We start with a minibinder of 94 residues, modelled against an alpha amylase from Chitinophagaceae, a member of the enzyme family that cuts starch. The target chain shown may be only one domain of the enzyme. Everything here about structure and binding is computed, and nothing has been measured.

Target sequence: MSTEFSTVAWAKDATMYEVNIRQYTQEGTFKAFAKHLPRLKEMGVTLLWLMPITPISKKVRQGTLGSYYASSSYTSINPEFGTLDDFKQLVTEAHQLGFKIIIDWVANHTGWDHHWTIEHPDWMMKDEAGNFTEKNGWHDVIDLNFDVPQMRTALIDAMRFWVTECDIDGFRCDMAHLVPPPSF
Starting binder sequence: GALRVTIRPVRPDGRRPVLPIITADDGDGRYGPFVFLRDPDDPNRLYIYLSVPVSDDDPDLYRLAPLAPYDPFRDDPDEVARTVAARAEAVRAR

Co-folded model of the target and the binder:
């Protein structure tokens, strides 16, 4: 059965552009990226998808810079890219130019020094020996324990933070793949 | 490999609007991942899309293919996940 449904009106014609903040400019910051918004608008881009903007765990890190997807906090900005106010300003400028903006969201796992590993160790999956674990062969992350209702609430509250505090338009959700360069 | 989609129902108290947590195992990563857009007028309603590359020559550009609406307070997440998976497979087959 074909299922037609109402959708967000602007999404039908959206052209989404993937943005790696670290790599888009030499500076690698929200402020530097924002200077390119008029050019991207002229190109016909209407939706900006930002690769992860949260800080990267240092513990059990893959490579010198680590995986963008091995987060150390769900509600903080990676200080390489700027401050929370810098991000809010980017969102405001993007909206004024008619863009929509979404961020990457990695719901399955965190990095090894995510603050929940200390504050809420029972929110993390553990093996029989009590060590933090993951099931996909990604040694730089820890799987979240979705049997814990308080963890699920905290994760949703973290997503709500970006919507209410920063006025983003949505999320891109995936298993945590680091795409450039392909290292997995 | 077949696309496998799991929507983890996150309704800890049933009274707060919740955003879905979706994970997917697409097997090869050739298509872009799922995109959720919030309804501008209904905080409890989301729309799920598949990001589809525009061409091999423009690796950073995507279109959005609609898959399903989702209301975490009303919809069965397993039913939505099956709909999402089936429609994503149809889009990938094009």

How does the starting design sit? In the model, binder strand 3 (F34 to R38) lies along target residues D169 to C173, joined by backbone hydrogen bonds. Binder strand 5 pairs in the same way with target M16, close to W49 and L47. A long binder loop, from R8 to I21, covers the target's helical surface around R152, I156 and M159. Binder Y47 and Y49 reach the target's early residues, F5 to V8. This design is the first incumbent. Each step tries one or two mutations on the incumbent, and a mutation is carried forward only if the prediction improves.

What is the outcome of P66L together with L67K for complex formation with the target? Complex formation is predicted to be disfavoured, so the incumbent stays. Binder P66 packs against target F5, and L67 only grazes it; L66 and K67 hold no steady contact. The pose also shifts, and F34 loses its backbone bond with C173. Giving up greasy contact with F5 probably hurts, but the pair can't be separated.

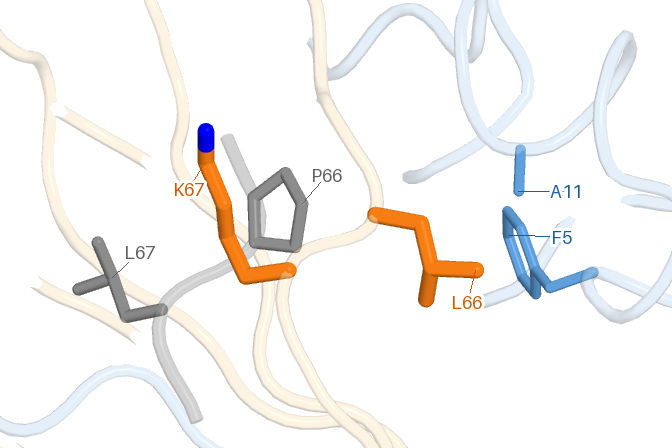
P66L and L67K near target F5 and A11, with old side chains gray, new ones orange and target residues blue. In every panel, a dashed line is a polar contact in that particular model; the text counts only contacts that most of the models share.

We plan to introduce V18L and Y47M; what happens to binding? Predicted binding decreases, and neither mutation is kept. L18 still packs on target I156, as V18 does. M47 keeps F5, T7 and V8 but loses the contact Y47 has with S6. Losing an aromatic ring at 47 may matter, though the contacts change little and don't settle which mutation is responsible.

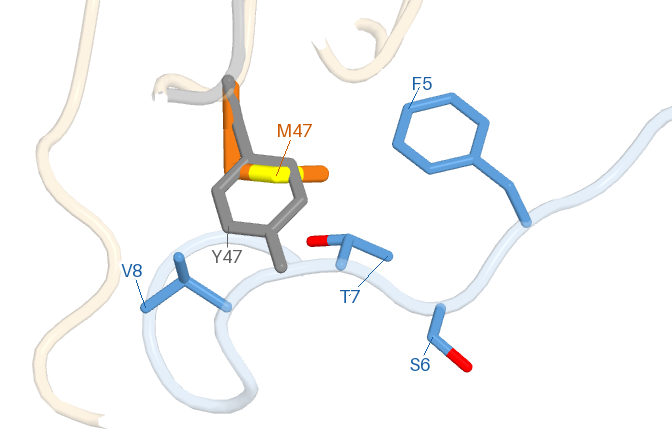
Y47M beside target F5, S6, T7 and V8.

How does the L64Y substitution alter the interaction between binder and target? The interaction is predicted to be greatly diminished, and L64 stays. In the incumbent, L64 sits in strand 5 against target M16 and L47, two greasy side chains. With Y64 the model can't settle on a placement for the complex, so there are no new contacts to read. A likely reason is size: tyrosine is bulkier than leucine, and it brings a polar hydroxyl.

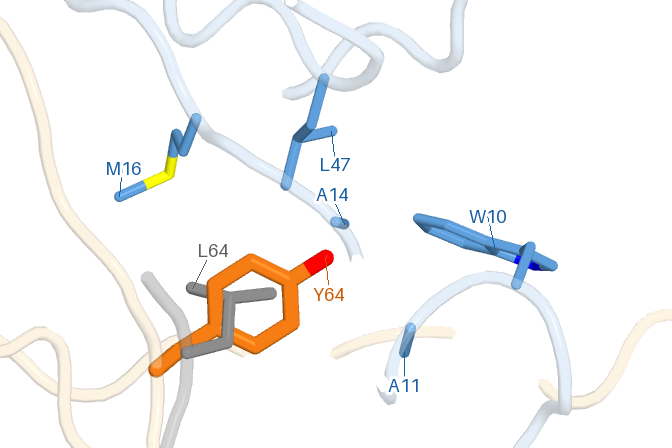
L64Y near target W10, A11, A14, M16 and L47.

What should we expect of Y62L plus R63H for complex formation? It is predicted to be disfavoured, and the incumbent is unchanged. L62 keeps both the backbone bond with target M16 and the packing on M16 and W49. R63, however, hydrogen-bonds to T15, while H63 merely brushes A14, and the pose shifts. The lost bond at 63 may contribute, but the loss of the ring at 62 can't be ruled out.

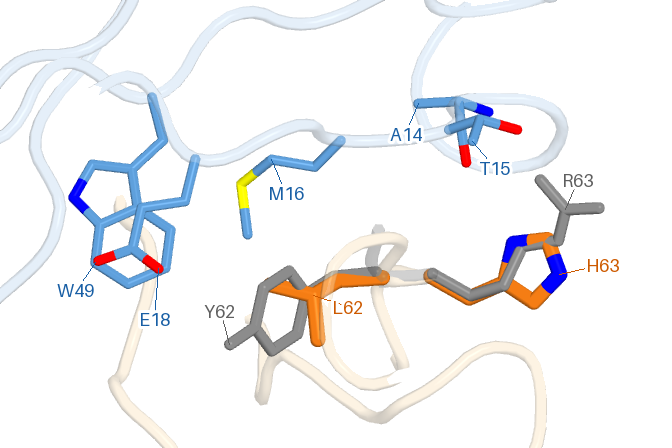
Y62L and R63H around target A14, T15, M16, E18 and W49.

If we introduce D60H, what happens to binding? Predicted binding increases, and H60 joins the incumbent. D60 packs on target Y17 and pairs through its backbone with E18, but its negative charge sits close to E18's own. H60 keeps the packing and the pairing, and adds a hydrogen bond to E18. The simplest inference is that a repulsion has been exchanged for an attraction. A small contact between P12 and T153 disappears along the way.

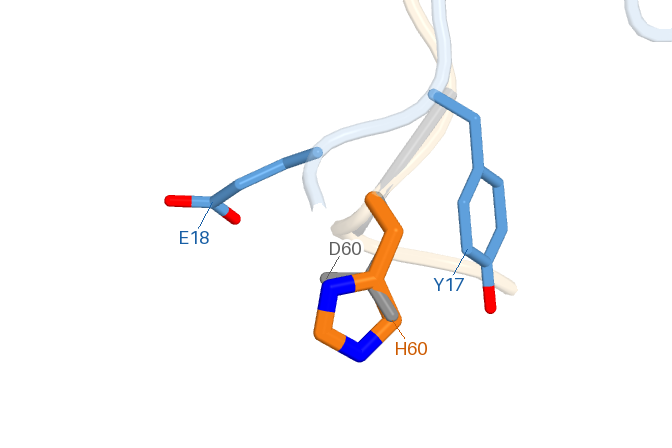
D60H beside target Y17 and E18.

How does F36P change the interaction? It is predicted to be diminished, so F36 remains. F36 forms a backbone hydrogen bond with target F171 and packs on C173. P36 loses both and only skims F171, while neighbouring R38 gives up its backbone bond and its packing with D169. Proline is generally a poor fit for strand pairing, which probably explains the damage.

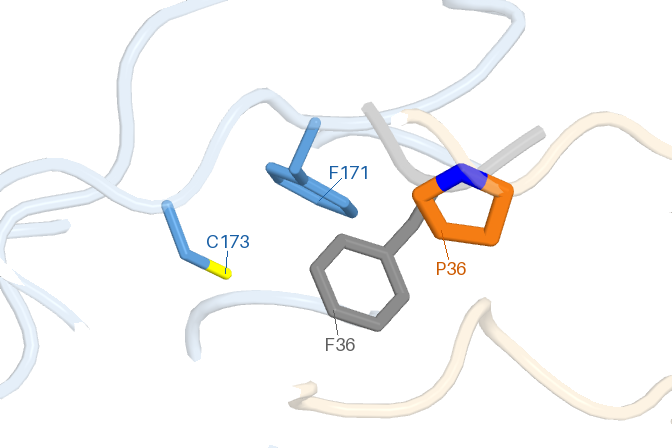
F36P next to target F171 and C173.

What is the outcome of V35F for complex formation? It is predicted to be disfavoured, and V35 is retained. V35 packs on target M16, I102 and R172. F35 touches all three and W49 as well, so the contacts alone don't explain the result. Perhaps the larger ring is crowded in a place that suits a small side chain.

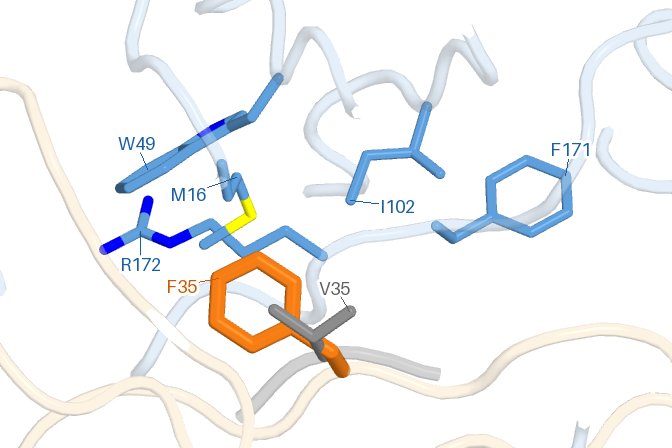
V35F among target M16, W49, I102, F171 and R172.

Suppose we introduce L37K; what happens to binding? Predicted binding falls sharply, and L37 stays. L37 packs on target W10, a large aromatic residue. K37 leaves W10 and makes only passing contact with A14, L47 and D169. The pose shifts, and binder Y47 and Y49 move onto W10 instead. Placing a charged side chain where a greasy one meets an aromatic surface is the probable cause.

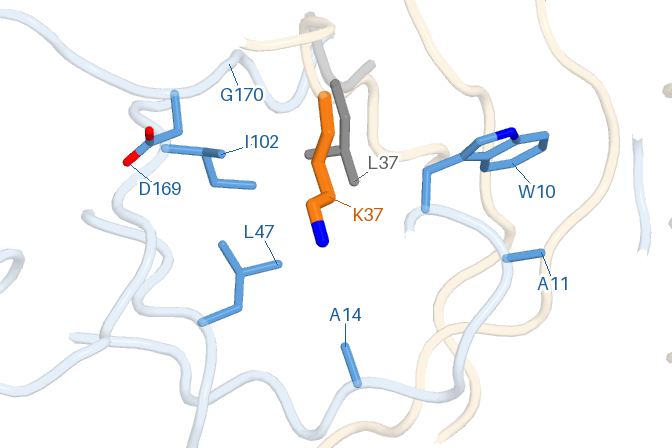
L37K near target W10, A11, A14, L47, I102, D169 and G170.

How does L19M affect the interaction between binder and target? It is predicted to be left about the same, so L19 keeps its place. L19 packs on target M159; M19 does too, and also reaches F171. Elsewhere, R8 picks up a hydrogen bond to the backbone of P180, while L64 loses its contact with L47. Methionine and leucine are both greasy and similar in size, which fits so small a change.

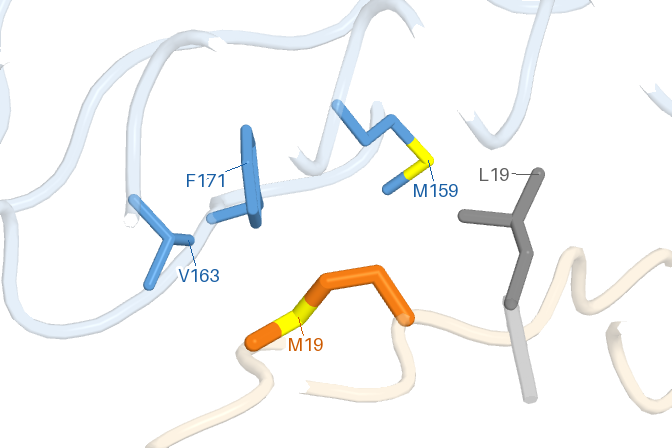
L19M near target M159, V163 and F171, with the old binder laid onto the new pose.

What do P69I and R87P together do to complex formation? It is predicted to be disfavoured, and both are dropped. P69 packs on target F5, and I69 packs on F5 and E4, so contact at 69 actually grows. Residue 87 has no steady target contact before or after. Proline tends to disturb helices, and 87 lies in one, so R87P is a reasonable suspect, but this step doesn't isolate it.

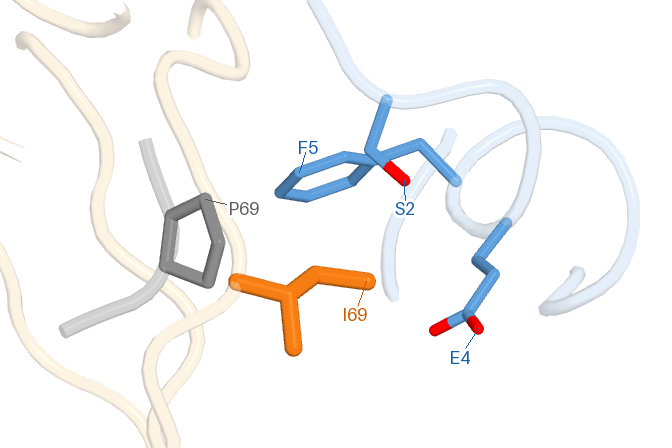
P69I near target S2, E4 and F5.

We return to position 19 with L19F; what happens to binding? Predicted binding increases, and F19 enters the incumbent. Where L19 packs on target M159 alone, F19 packs on M159, V163 and F171. Around it, the backbone of P17 gains a hydrogen bond to R160, I22 settles on C173 and P40 on V8. A broad aromatic ring probably covers this greasy patch better than leucine or methionine does.

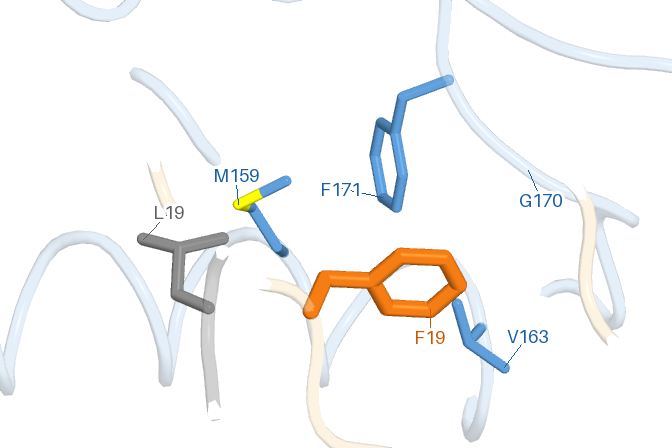
L19F near target M159, V163, G170 and F171, with the old binder laid onto the new pose.

How does V18T alter the interaction? It is predicted to be left roughly unaltered, so V18 stays. V18 just grazes target R160, whereas T18 forms a hydrogen bond with it. A new bond might be expected to help, yet none of that shows in the prediction. Perhaps it only replaces bonds that both partners would otherwise make with water.

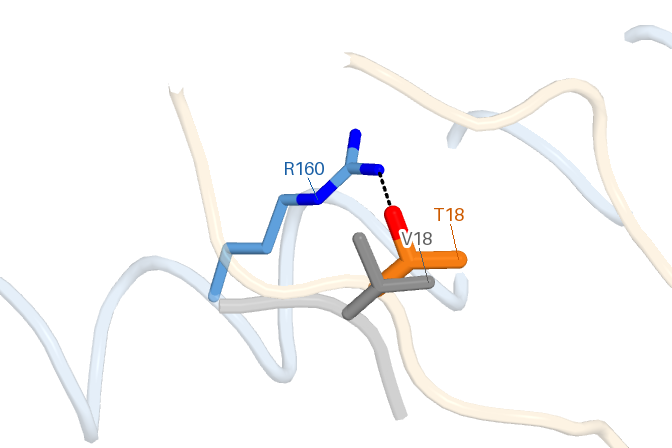
V18T beside target R160.

What is the outcome of R38L for complex formation? It is predicted to be about unaffected, and R38 is retained. R38 packs on target V163 and D169, forms a salt bridge with D167 and hydrogen-bonds to the backbone of I168. L38 keeps the packing and the backbone bond with D169 but loses the salt bridge and the bond to I168. It seems that greasy contact can roughly make up for the lost charge pairing here.

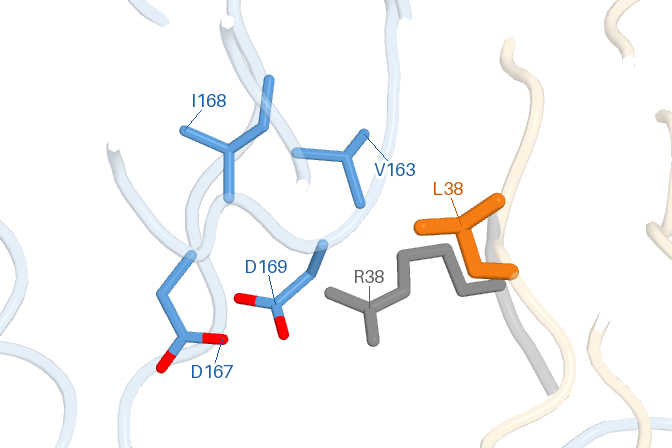
R38L near target V163, D167, I168 and D169.

We plan to introduce R8Y; what happens to binding? Predicted binding increases, and Y8 is carried forward. R8 packs on target F146, while Y8 packs on both F146 and R152. Y49 also gains packing on T7. An aromatic ring is a natural neighbour for F146, and, unlike arginine, it brings no positive charge towards R152.

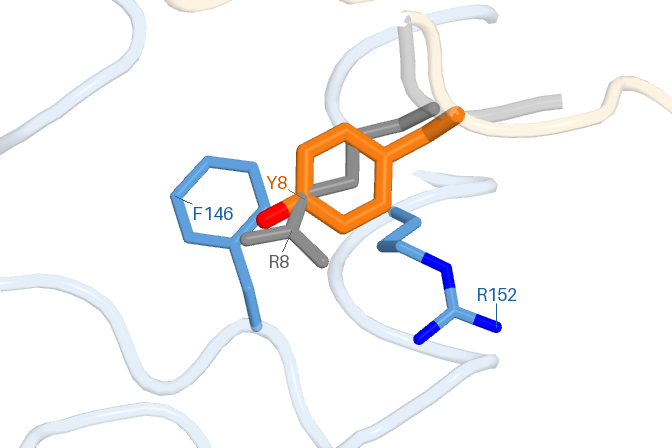
R8Y beside target F146 and R152.

How does P20R change the interaction between binder and target? It is predicted to be diminished, so P20 stays. P20 only skims target M159, and R20 only skims I156, so little changes at the position itself. Nearby, R15 no longer packs on R160, and Y49 loses T7. The added positive charge finds no partner, which may be part of the cost.

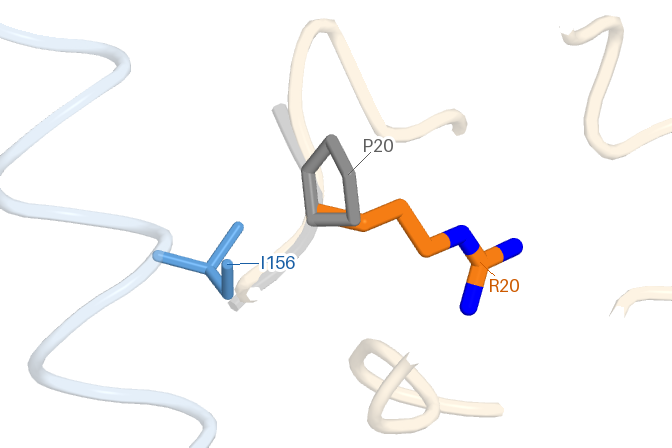
P20R near target I156.

What do F36L and Y49F together do to complex formation? It is predicted to be favoured, and both join the incumbent. L36 keeps everything F36 has, namely the backbone bond with target F171 and the packing on C173. Y49 hydrogen-bonds to T7 and packs on T7 and A11; F49 gives up T7 and packs on F5 and A11. Binder D39 and Y47 now hydrogen-bond to T7 instead, and P69 reaches E4. Greasy contact with F5 may help, but the credit can't be divided between the two.

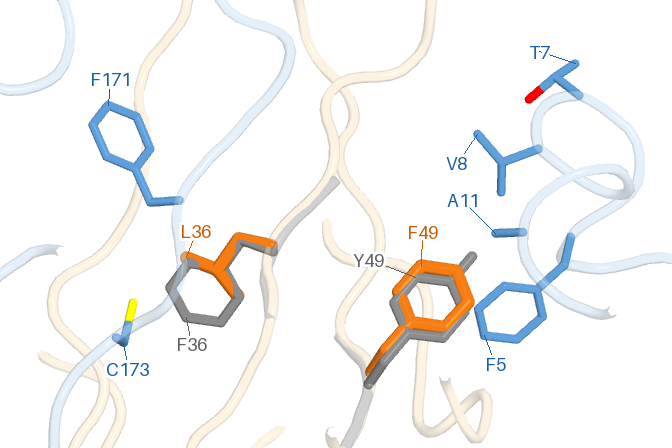
F36L and Y49F among target F5, T7, V8, A11, F171 and C173.

If we introduce V18T again, now with I22L, what happens to binding? Predicted binding stays about where it is, and neither mutation is kept. T18 once more forms a hydrogen bond with target R160, which V18 only brushes along with I156. L22 just touches C173, where I22 packs firmly. A gain at one position may offset a loss at the other, but the pair doesn't show this directly.

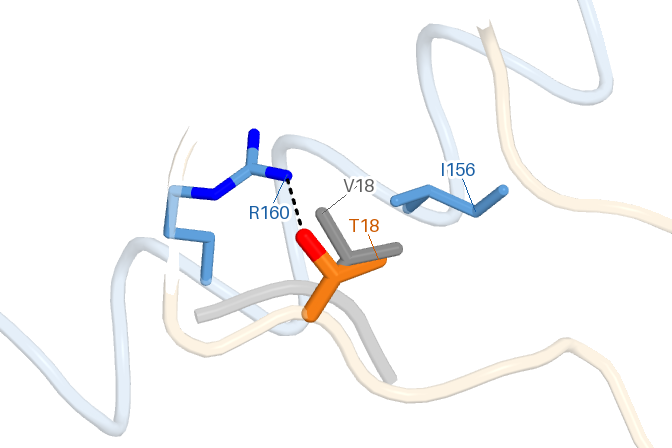
V18T near target I156 and R160.

The incumbent now stands as the best design overall. It carries R8Y, L19F, F36L, Y49F and D60H, and its predicted binding is far better than that of the starting design.

Best binder sequence: GALRVTIYPVRPDGRRPVFPIITADDGDGRYGPFVLLRDPDDPNRLYIFLSVPVSDDDPHLYRLAPLAPYDPFRDDPDEVARTVAARAEAVRAR

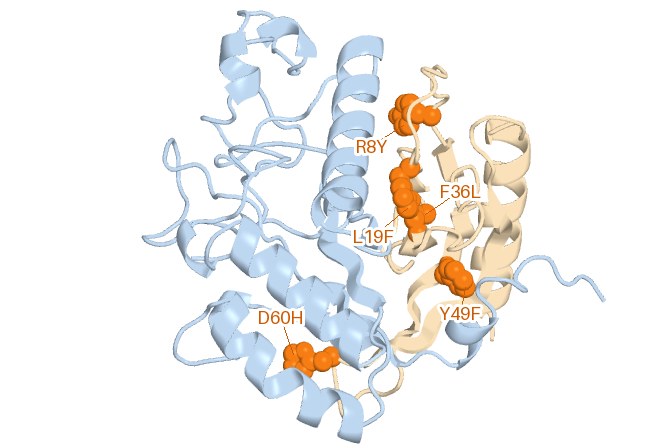
The whole final complex, with the target pale blue, the binder pale orange and the side chains changed from the start as orange spheres.

So what does this target want from a binder? The predictions favor greasy side chains through the centre: leucine at 37 against target W10, and leucine at 64 against M16 and L47. Lysine at 37 and tyrosine at 64 bring the heaviest predicted losses. Position 35 favors compact valine over phenylalanine. Position 36 needs a residue that keeps the strand paired with F171, so proline is one to avoid; leucine works there, though it was tested only alongside Y49F.

On the helical side, aromatic rings do well: tyrosine at 8 over F146 and R152, and phenylalanine at 19 over M159, V163 and F171. Arginine at 20 is disfavoured. Beside E18, position 60 favors histidine over a negative charge.

Some positions are forgiving. Threonine at 18 and leucine at 38 leave the prediction about level, a reminder that gaining or losing a polar contact need not move the result. Around F5, the predictions lean towards keeping P66 and Y47, and towards phenylalanine at 49, but each of those hints comes from paired mutations and deserves a separate test.